Designing a minibinder against a TetR-family regulator

The target is a TetR-family transcriptional regulator from Jonesia, or possibly one domain of it.

Target sequence: MDDNPTTAPTNTSHKRGSGRDRVLDAYINVLLTDGVAAATLDEVARRADISKGGLLHHFKSKDDLTQGLLDRFLTENAAEVAATLNSPDGPILGYLNGSTETGDTFPSLYMAVLRLAGTNNPLVDDALRTSQNAWLTGLQAHIDDPVTARLVHLVGDGLYLHTLLGGTRNPLDEAVIEFAHHIIRDRA

Starting binder, 65 residues: MWRVIYRLLKQGKGDWVVNWLKDRFGDTPAARQLRRTLRDGDLTPRQKFAAVLRYVADALARMAQ

Predicted starting complex, target first:
Amino acid sequence: MDDNPTTAPTNTSHKRGSGRDRVLDAYINVLLTDGVAAATLDEVARRADISKGGLLHHFKSKDDLTQGLLDRFLTENAAEVAATLNSPDGPILGYLNGSTETGDTFPSLYMAVLRLAGTNNPLVDDALRTSQNAWLTGLQAHIDDPVTARLVHLVGDGLYLHTLLGGTRNPLDEAVIEFAHHIIRDRA
Amino acid sequence: MWRVIYRLLKQGKGDWVVNWLKDRFGDTPAARQLRRTLRDGDLTPRQKFAAVLRYVADALARMAQ
């Protein structure tokens, strides 16, 4: 092929076009659509439109493939934590009020990991536990008292679920948020 | 987890939510009805989320018998 080296425009869609990333994307898709039993190396390679030898160049086994998925999950989870806790509204309100955007791929990645969790794989269970601990650890980096950080973590999960169920905020939710702020400012 | 489920419903990915729920509660008439509900273009994501929660509550109640 003639080397007409274009400074290939930075095509972010093609940054994910690395063979390794294509294999991981295919694995996620098979897990989401067809389930864990269907997610063989042959099926993932077929879904990624590469040979099995091409897949084995990136991942030597099914366990390596799963570890690659979990590494991506933990990396993207950390990015979610950082973005939420560095909200312009501050980390407490960012966590308590935060809903991120539509159109991102983190929810699909998370759901793929949840489907793997049904297989009693301790690496998957450890990754999900690490994800939950990353939220608590992130709050602790911004809130000195670890009990207060845990309180904010639990209140945020409860408010989020309650908002979805009711479609509107309970008038007491604002008082709960104000109470959480009071406890934090009132560090003993 | 609930944040993820709701975000998937907003993205129109209700089928993926049902696929995961079937792993836990089986491929039942209730699961198939939930899939039809999550595919209903006239329902809002919040209405779909409420359907998911009702399905889960019913499934857990039956397991507790």
């Amino acid at each position: 092929m003639d080397d007409n080296p274009t400074t290939a425009p930075t095509n972010t869609s093609h940054k994910r076009g690395s063979g390794r990333d294509r294999v991981l994307d295919a694995y996620i898709n098979v897990l989401l659509t067809d389930g864990v039993a269907a997610a063989t190396l042959d099926e993932v390679a077929r879904r990624a439109d590469i040979s099995k030898g091409g897949l084995l160049h990136h991942f030597k086994s099914k366990d390596d493939l799963t570890q690659g998925l979990l590494d991506r999950f933990l990396t993207e989870n950390a990015a979610e934590v950082a973005a939420t806790l560095n909200s312009p509204d501050g980390p407490i309100l960012g966590y308590l009020n935060g809903s991120t955007e539509t159109g991102d791929t983190f929810p699909s990645l998370y759901m793929a990991v949840l489907r793997l969790a049904g297989t009693n794989n301790p690496l998957v269970d450890d990754a999900l536990r690490t994800s939950q601990n990353a939220w608590l650890t992130g709050l602790q980096a911004h809130i000195d008292d670890p009990v207060t950080a845990r309180l904010v973590h639990l209140v945020g999960d409860g408010l989020y679920l309650h908002t979805l169920l009711g479609g509107t905020r309970n008038p007491l939710d604002e008082a709960v948020i104000e109470f959480a702020h009071h406890i934090i400012r009132d560090r003993a | 987890m609930w944040r993820v489920i709701y975000r998937l419903l907003k993205q129109g990915k209700g089928d993926w939510v049902v696929n995961w729920l079937k792993d836990r509660f089986g491929d039942t008439p209730a699961a198939r009805q939930l899939r039809r509900t999550l595919r209903d273009g006239d329902l809002t994501p919040r209405q779909k989320f409420a359907a998911v929660l009702r399905y889960v509550a019913d499934a857990l109640a039956r397991m507790a018998q």

The site is mostly helical. It includes the target's L32, a largely hydrophobic stretch from P107 to R115, and another from Y160 to L165, along with Y95 and the acidic E80 and D104. Every structure and outcome here is computed, and none of these binders has been made or tested. Each round applies one or two swaps to the parent, the best design so far.

1. What do Y6L and Q11K do in the binder's first helix? The variant ranks lower, and the parent stays. Y6 rests against the target's L164, and Q11 hydrogen-bonds to the backbone of the target's D104. The variant has no reliable modelled pose, so its contacts are unknown and neither swap can be singled out.

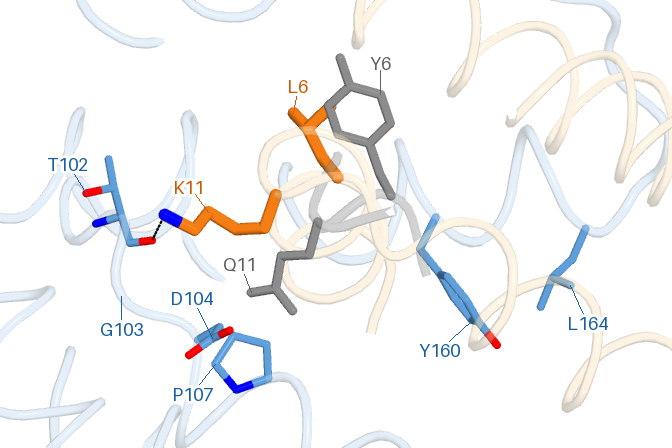
Y6L and Q11K near the target's D104 and L164, with old side chains in gray, new ones in orange and target residues in blue. Throughout, dashed lines are the polar contacts of just the one model drawn; only those that persist from model to model count as bonds in the text.

2. How does the binder take V4A with R46N? Computed binding holds about steady, and neither swap is kept. Alanine meets the target's P107 and Y110 just as valine does, suggesting that a small hydrophobic group is enough here. In helix 4, R46 only grazes the target's T163 and L164, and asparagine makes no lasting contact.

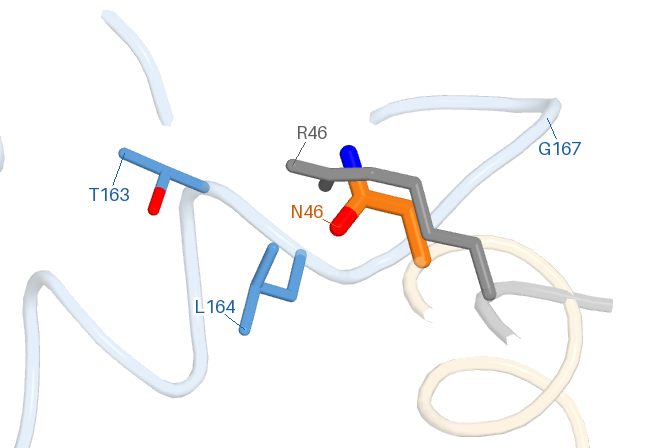
R46N beside the target's T163, L164 and G167.

3. What about W16Y with R46D? This is a better predicted binder, and it becomes the parent. In helix 2, the smaller tyrosine keeps tryptophan's contact with the target's L32 but gives up S108. Aspartate, like asparagine before it, has no stable hold on the target. The contacts don't explain the gain, and either swap could be responsible.

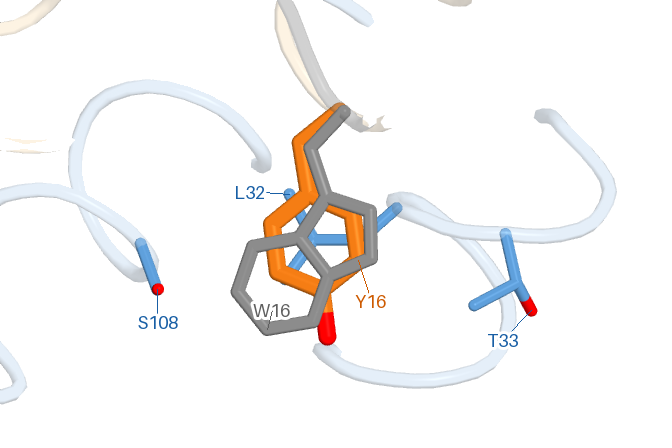
W16Y near the target's L32 and S108, with the old binder laid onto the new pose.

4. What happens with R3M and L8R? Computed binding goes down sharply, so both are dropped. R3 hydrogen-bonds to the target's Y95 backbone and lies against Y95 and W135, while L8 sits on the target's P107 and M111. No dependable pose emerges for the variant. Methionine cannot donate arginine's hydrogen bonds, and L8R brings charge to a greasy patch, so either could plausibly hurt.

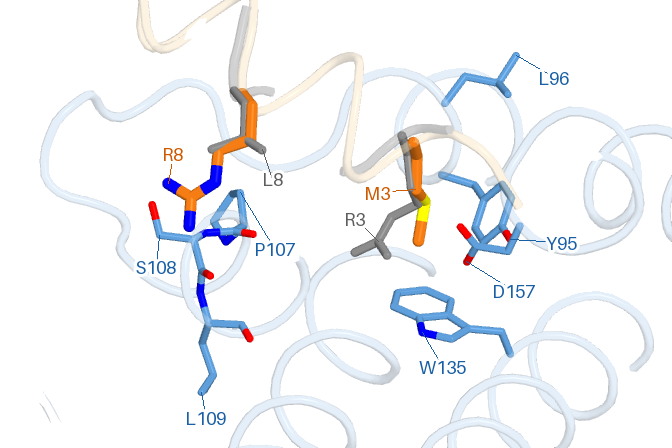
R3M and L8R near the target's Y95, W135 and P107, with the variant laid onto the earlier design's pose.

5. Where do V4G and R24K leave the design? It ranks far lower, and the parent stands. Glycine loses the target's Y110 and hardly reaches P107, and the binder shifts. Lysine gives up R24's faint contact with the target's L164 and L165. Since alanine is tolerated at position 4, glycine is a reasonable suspect, having no side chain and tending to loosen helices, but it is not tried alone.

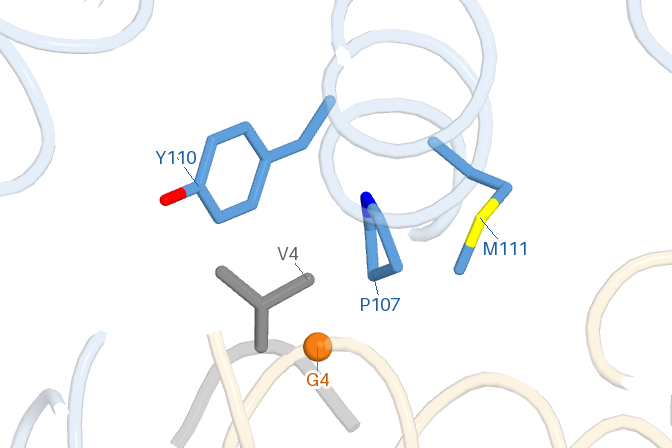
V4G beside the target's P107, Y110 and M111.

6. How do R7A and L60V fare? The ranking is essentially unchanged, and so the parent remains. Alanine still touches the target's P107 but loses R7's salt bridges to E80 and D104. In helix 4, valine trades L60's packing on the target's Y160 for a brush with L164. Unless the swaps offset each other, those salt bridges seem to matter little.

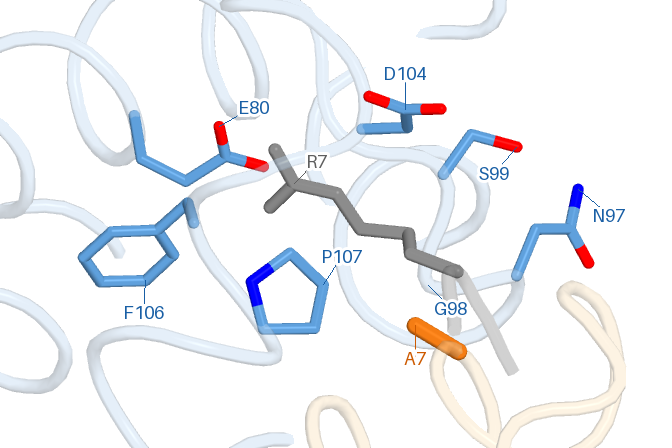
R7A near the target's E80, D104 and P107.

7. What comes of M1A with Q11T? The result is a poorer predicted binder and is set aside. M1 lies on the target's L114 and L161, with a backbone hydrogen bond to D157, whereas alanine only skims the surface. Threonine touches the target's D104 without Q11's hydrogen bond. The binder moves and its K13 forms a salt bridge with D104, apparently too little to compensate.

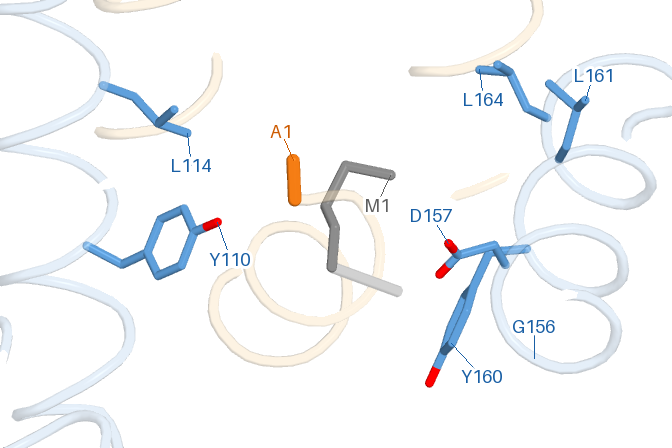
M1A near the target's L114, D157 and L161.

8. What does N19F do in helix 2? Computed binding goes down, and asparagine stays. The N19 side chain hydrogen-bonds to the backbone of the target's L32. Phenylalanine cannot, and leans on the target's T33 instead, while the binder's backbone bond to the target's R115 survives. The extra packing seems a poor trade for that polar link.

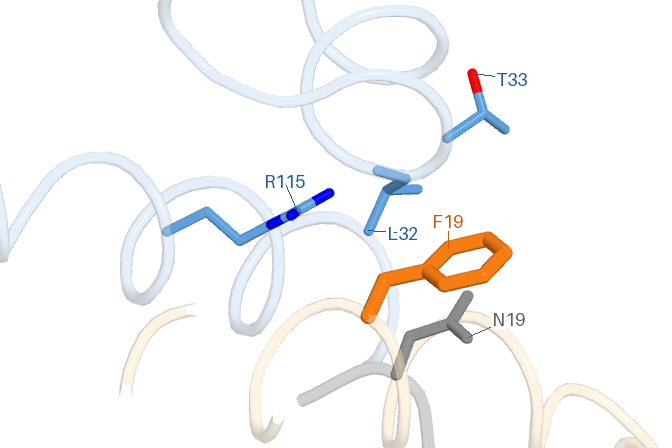
N19F beside the target's L32, T33 and R115.

9. And L60R? The variant ranks higher and takes over as parent. Leucine packs against the target's Y160, while arginine lies on T163 and hydrogen-bonds to the backbones of T163 and G167. Its long, charged side chain probably suits the free carbonyls at the end of this target helix, which neither leucine nor valine can bond to. The gain comes even though the binder's M1 leaves the target's L114.

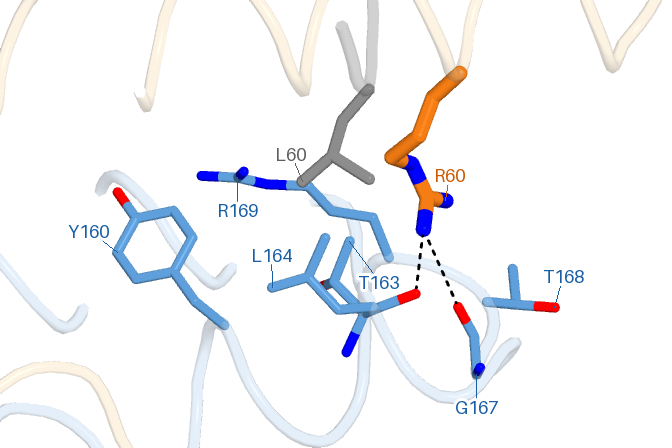
L60R near the target's Y160, T163 and G167.

10. What is the effect of R3Y with L8I? The pair makes a poorer predicted binder and is not carried forward. In this parent, R3 only lightly touches the target's Y95, G98, W135 and G156, while tyrosine settles on G98 and Y160. Isoleucine keeps L8's contacts with the target's P107 and M111 and adds S108. With packing gained at both positions, the contacts leave the decline unexplained.

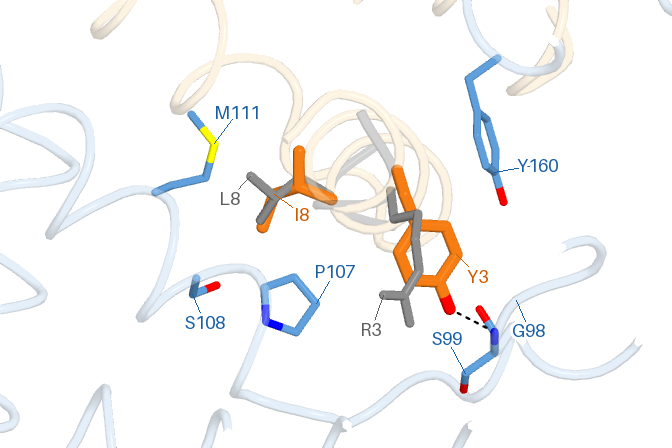
R3Y and L8I near the target's G98, Y160, P107 and M111, with the old binder laid onto the new pose.

11. How does L8V compare? Computed binding stays about level, and leucine is retained. Valine covers the same target residues, P107 and M111, so this patch appears to accept a shorter aliphatic side chain. Elsewhere, the binder's M1 and Q11 pick up packing on the target's L114 and P107 respectively.

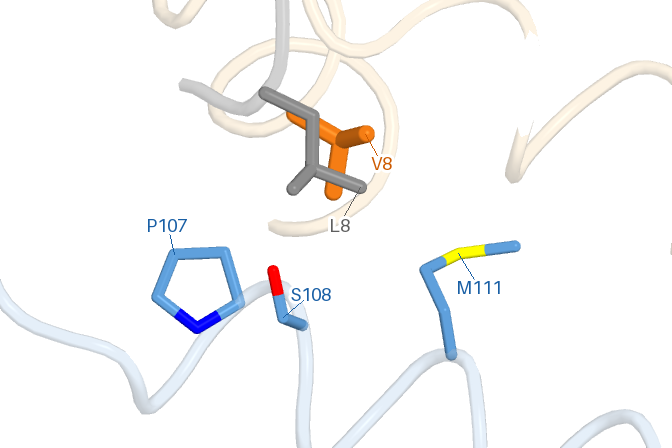
L8V beside the target's P107, S108 and M111.

12. What follows from N19Q? The design ranks lower, leaving the parent in place. Glutamine offers the same amide one carbon farther out, yet the hydrogen bond to the target's L32 disappears and the binder shifts. The backbone bond to the target's R115 remains, and the binder's K13 gains a hydrogen bond to S108. Together with round 8, this suggests that position 19 needs both asparagine's polarity and its length.

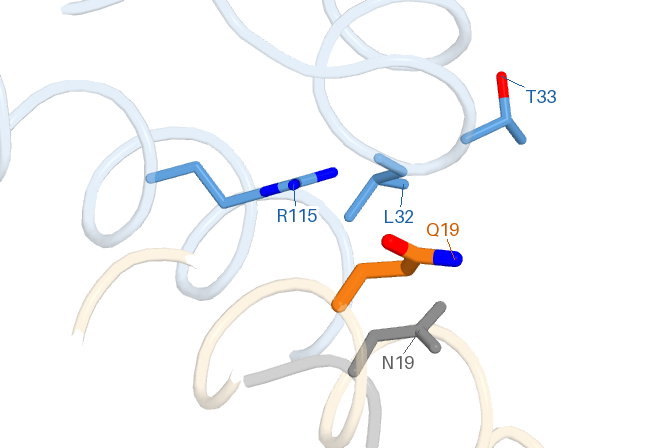
N19Q beside the target's L32, T33 and R115.

13. What do R24I and D46R bring? Computed binding goes up, making this the new parent. Isoleucine loses the hydrogen bond that R24 makes here to the target's L164 backbone, and has no regular partner. The restored R46 bonds to the target's T163 backbone, where aspartate makes no steady contact. As the pose shifts, the binder's M1 and Y6 gain the target's L114 and L164, while its W2 leaves Y160. The benefit could come from either swap, perhaps through this reseating.

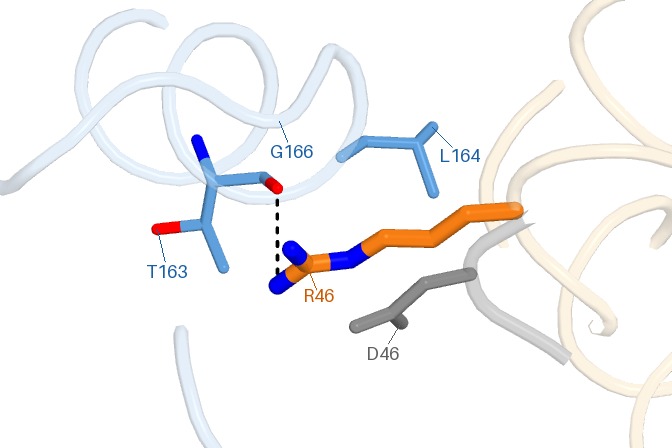
D46R near the target's T163, L164 and G166.

14. How does R7Q with V17A turn out? It ranks lower and is discarded. Glutamine stays on the target's P107 but loses the salt bridge to E80, and the pose changes. In helix 2, alanine barely reaches the target's M111, much like valine. Round 6 loses that salt bridge with no clear cost, so it is a doubtful explanation. V17A might disturb the binder's own packing, but the contacts don't settle it.

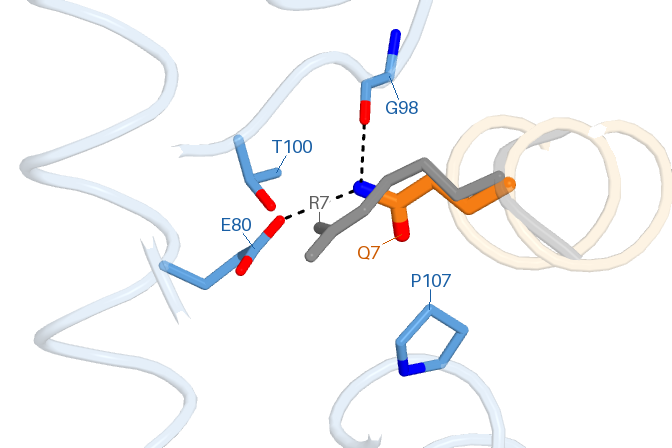
R7Q near the target's E80 and P107, with the old binder laid onto the new pose.

15. What happens when R3Y is paired with N19T? This is a far poorer predicted binder, and the parent is kept. In the parent, R3 bonds to the target's Y95 backbone and packs against Y95 and Y160, while N19 bonds to the target's L32 and R115. The variant cannot be placed with confidence. Earlier variants at both positions also rank lower, so both swaps may contribute.

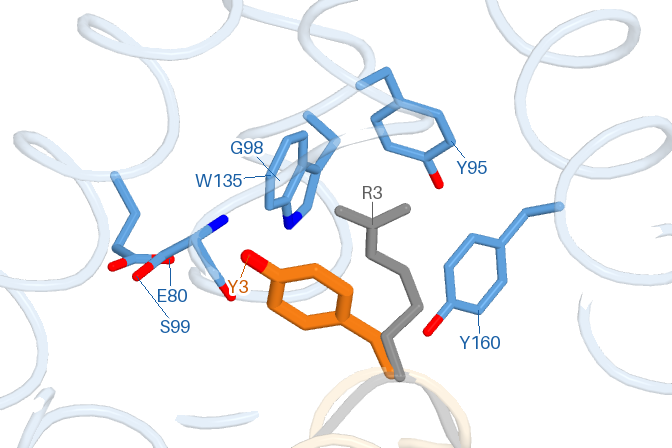
R3Y near the target's Y95 and Y160, with the variant laid onto the earlier design's pose.

The best design is the one from round 13. It ranks far higher than the start and has a confidently predicted interface. It carries W16Y, R24I and L60R, with position 46 back at its original arginine.

Final sequence: MWRVIYRLLKQGKGDYVVNWLKDIFGDTPAARQLRRTLRDGDLTPRQKFAAVLRYVADARARMAQ

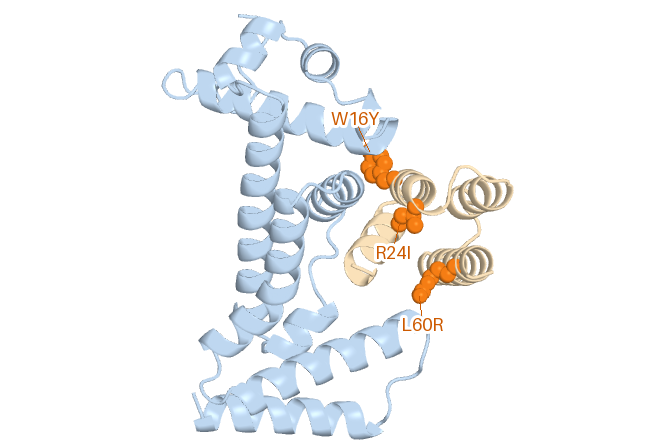
The final complex, with the target in pale blue, the binder in pale orange and side chains that differ from the start as orange spheres.

So what does this target want? The predictions favor hydrophobic side chains over its greasy patches. The binder's V4 and L8 cover the target's P107, Y110 and M111, with alanine and valine respectively tolerated. The binder's M1 and W20 meet the target's L114, Y16 meets L32, and Y6, F49 and L53 cover L164 and L165. W20, F49, L53 and D23, which forms a salt bridge with the target's R115, are never varied.

The predictions also favor hydrogen bonds to the target's backbone. The clearest case is the binder's N19, reaching the target's L32. The binder's R3, Q11 and R46 bond to the target's Y95, D104 and T163, though they are only changed in pairs. Arginine at binder position 60 helps on its own, although its contacts are not among those of the final interface. R7's salt bridges look less important.

Above all, the predictions argue against replacing N19. On the weaker evidence of paired swaps, they also disfavor replacing R3 or Q11, shortening M1, and putting glycine at position 4 or a charge at position 8.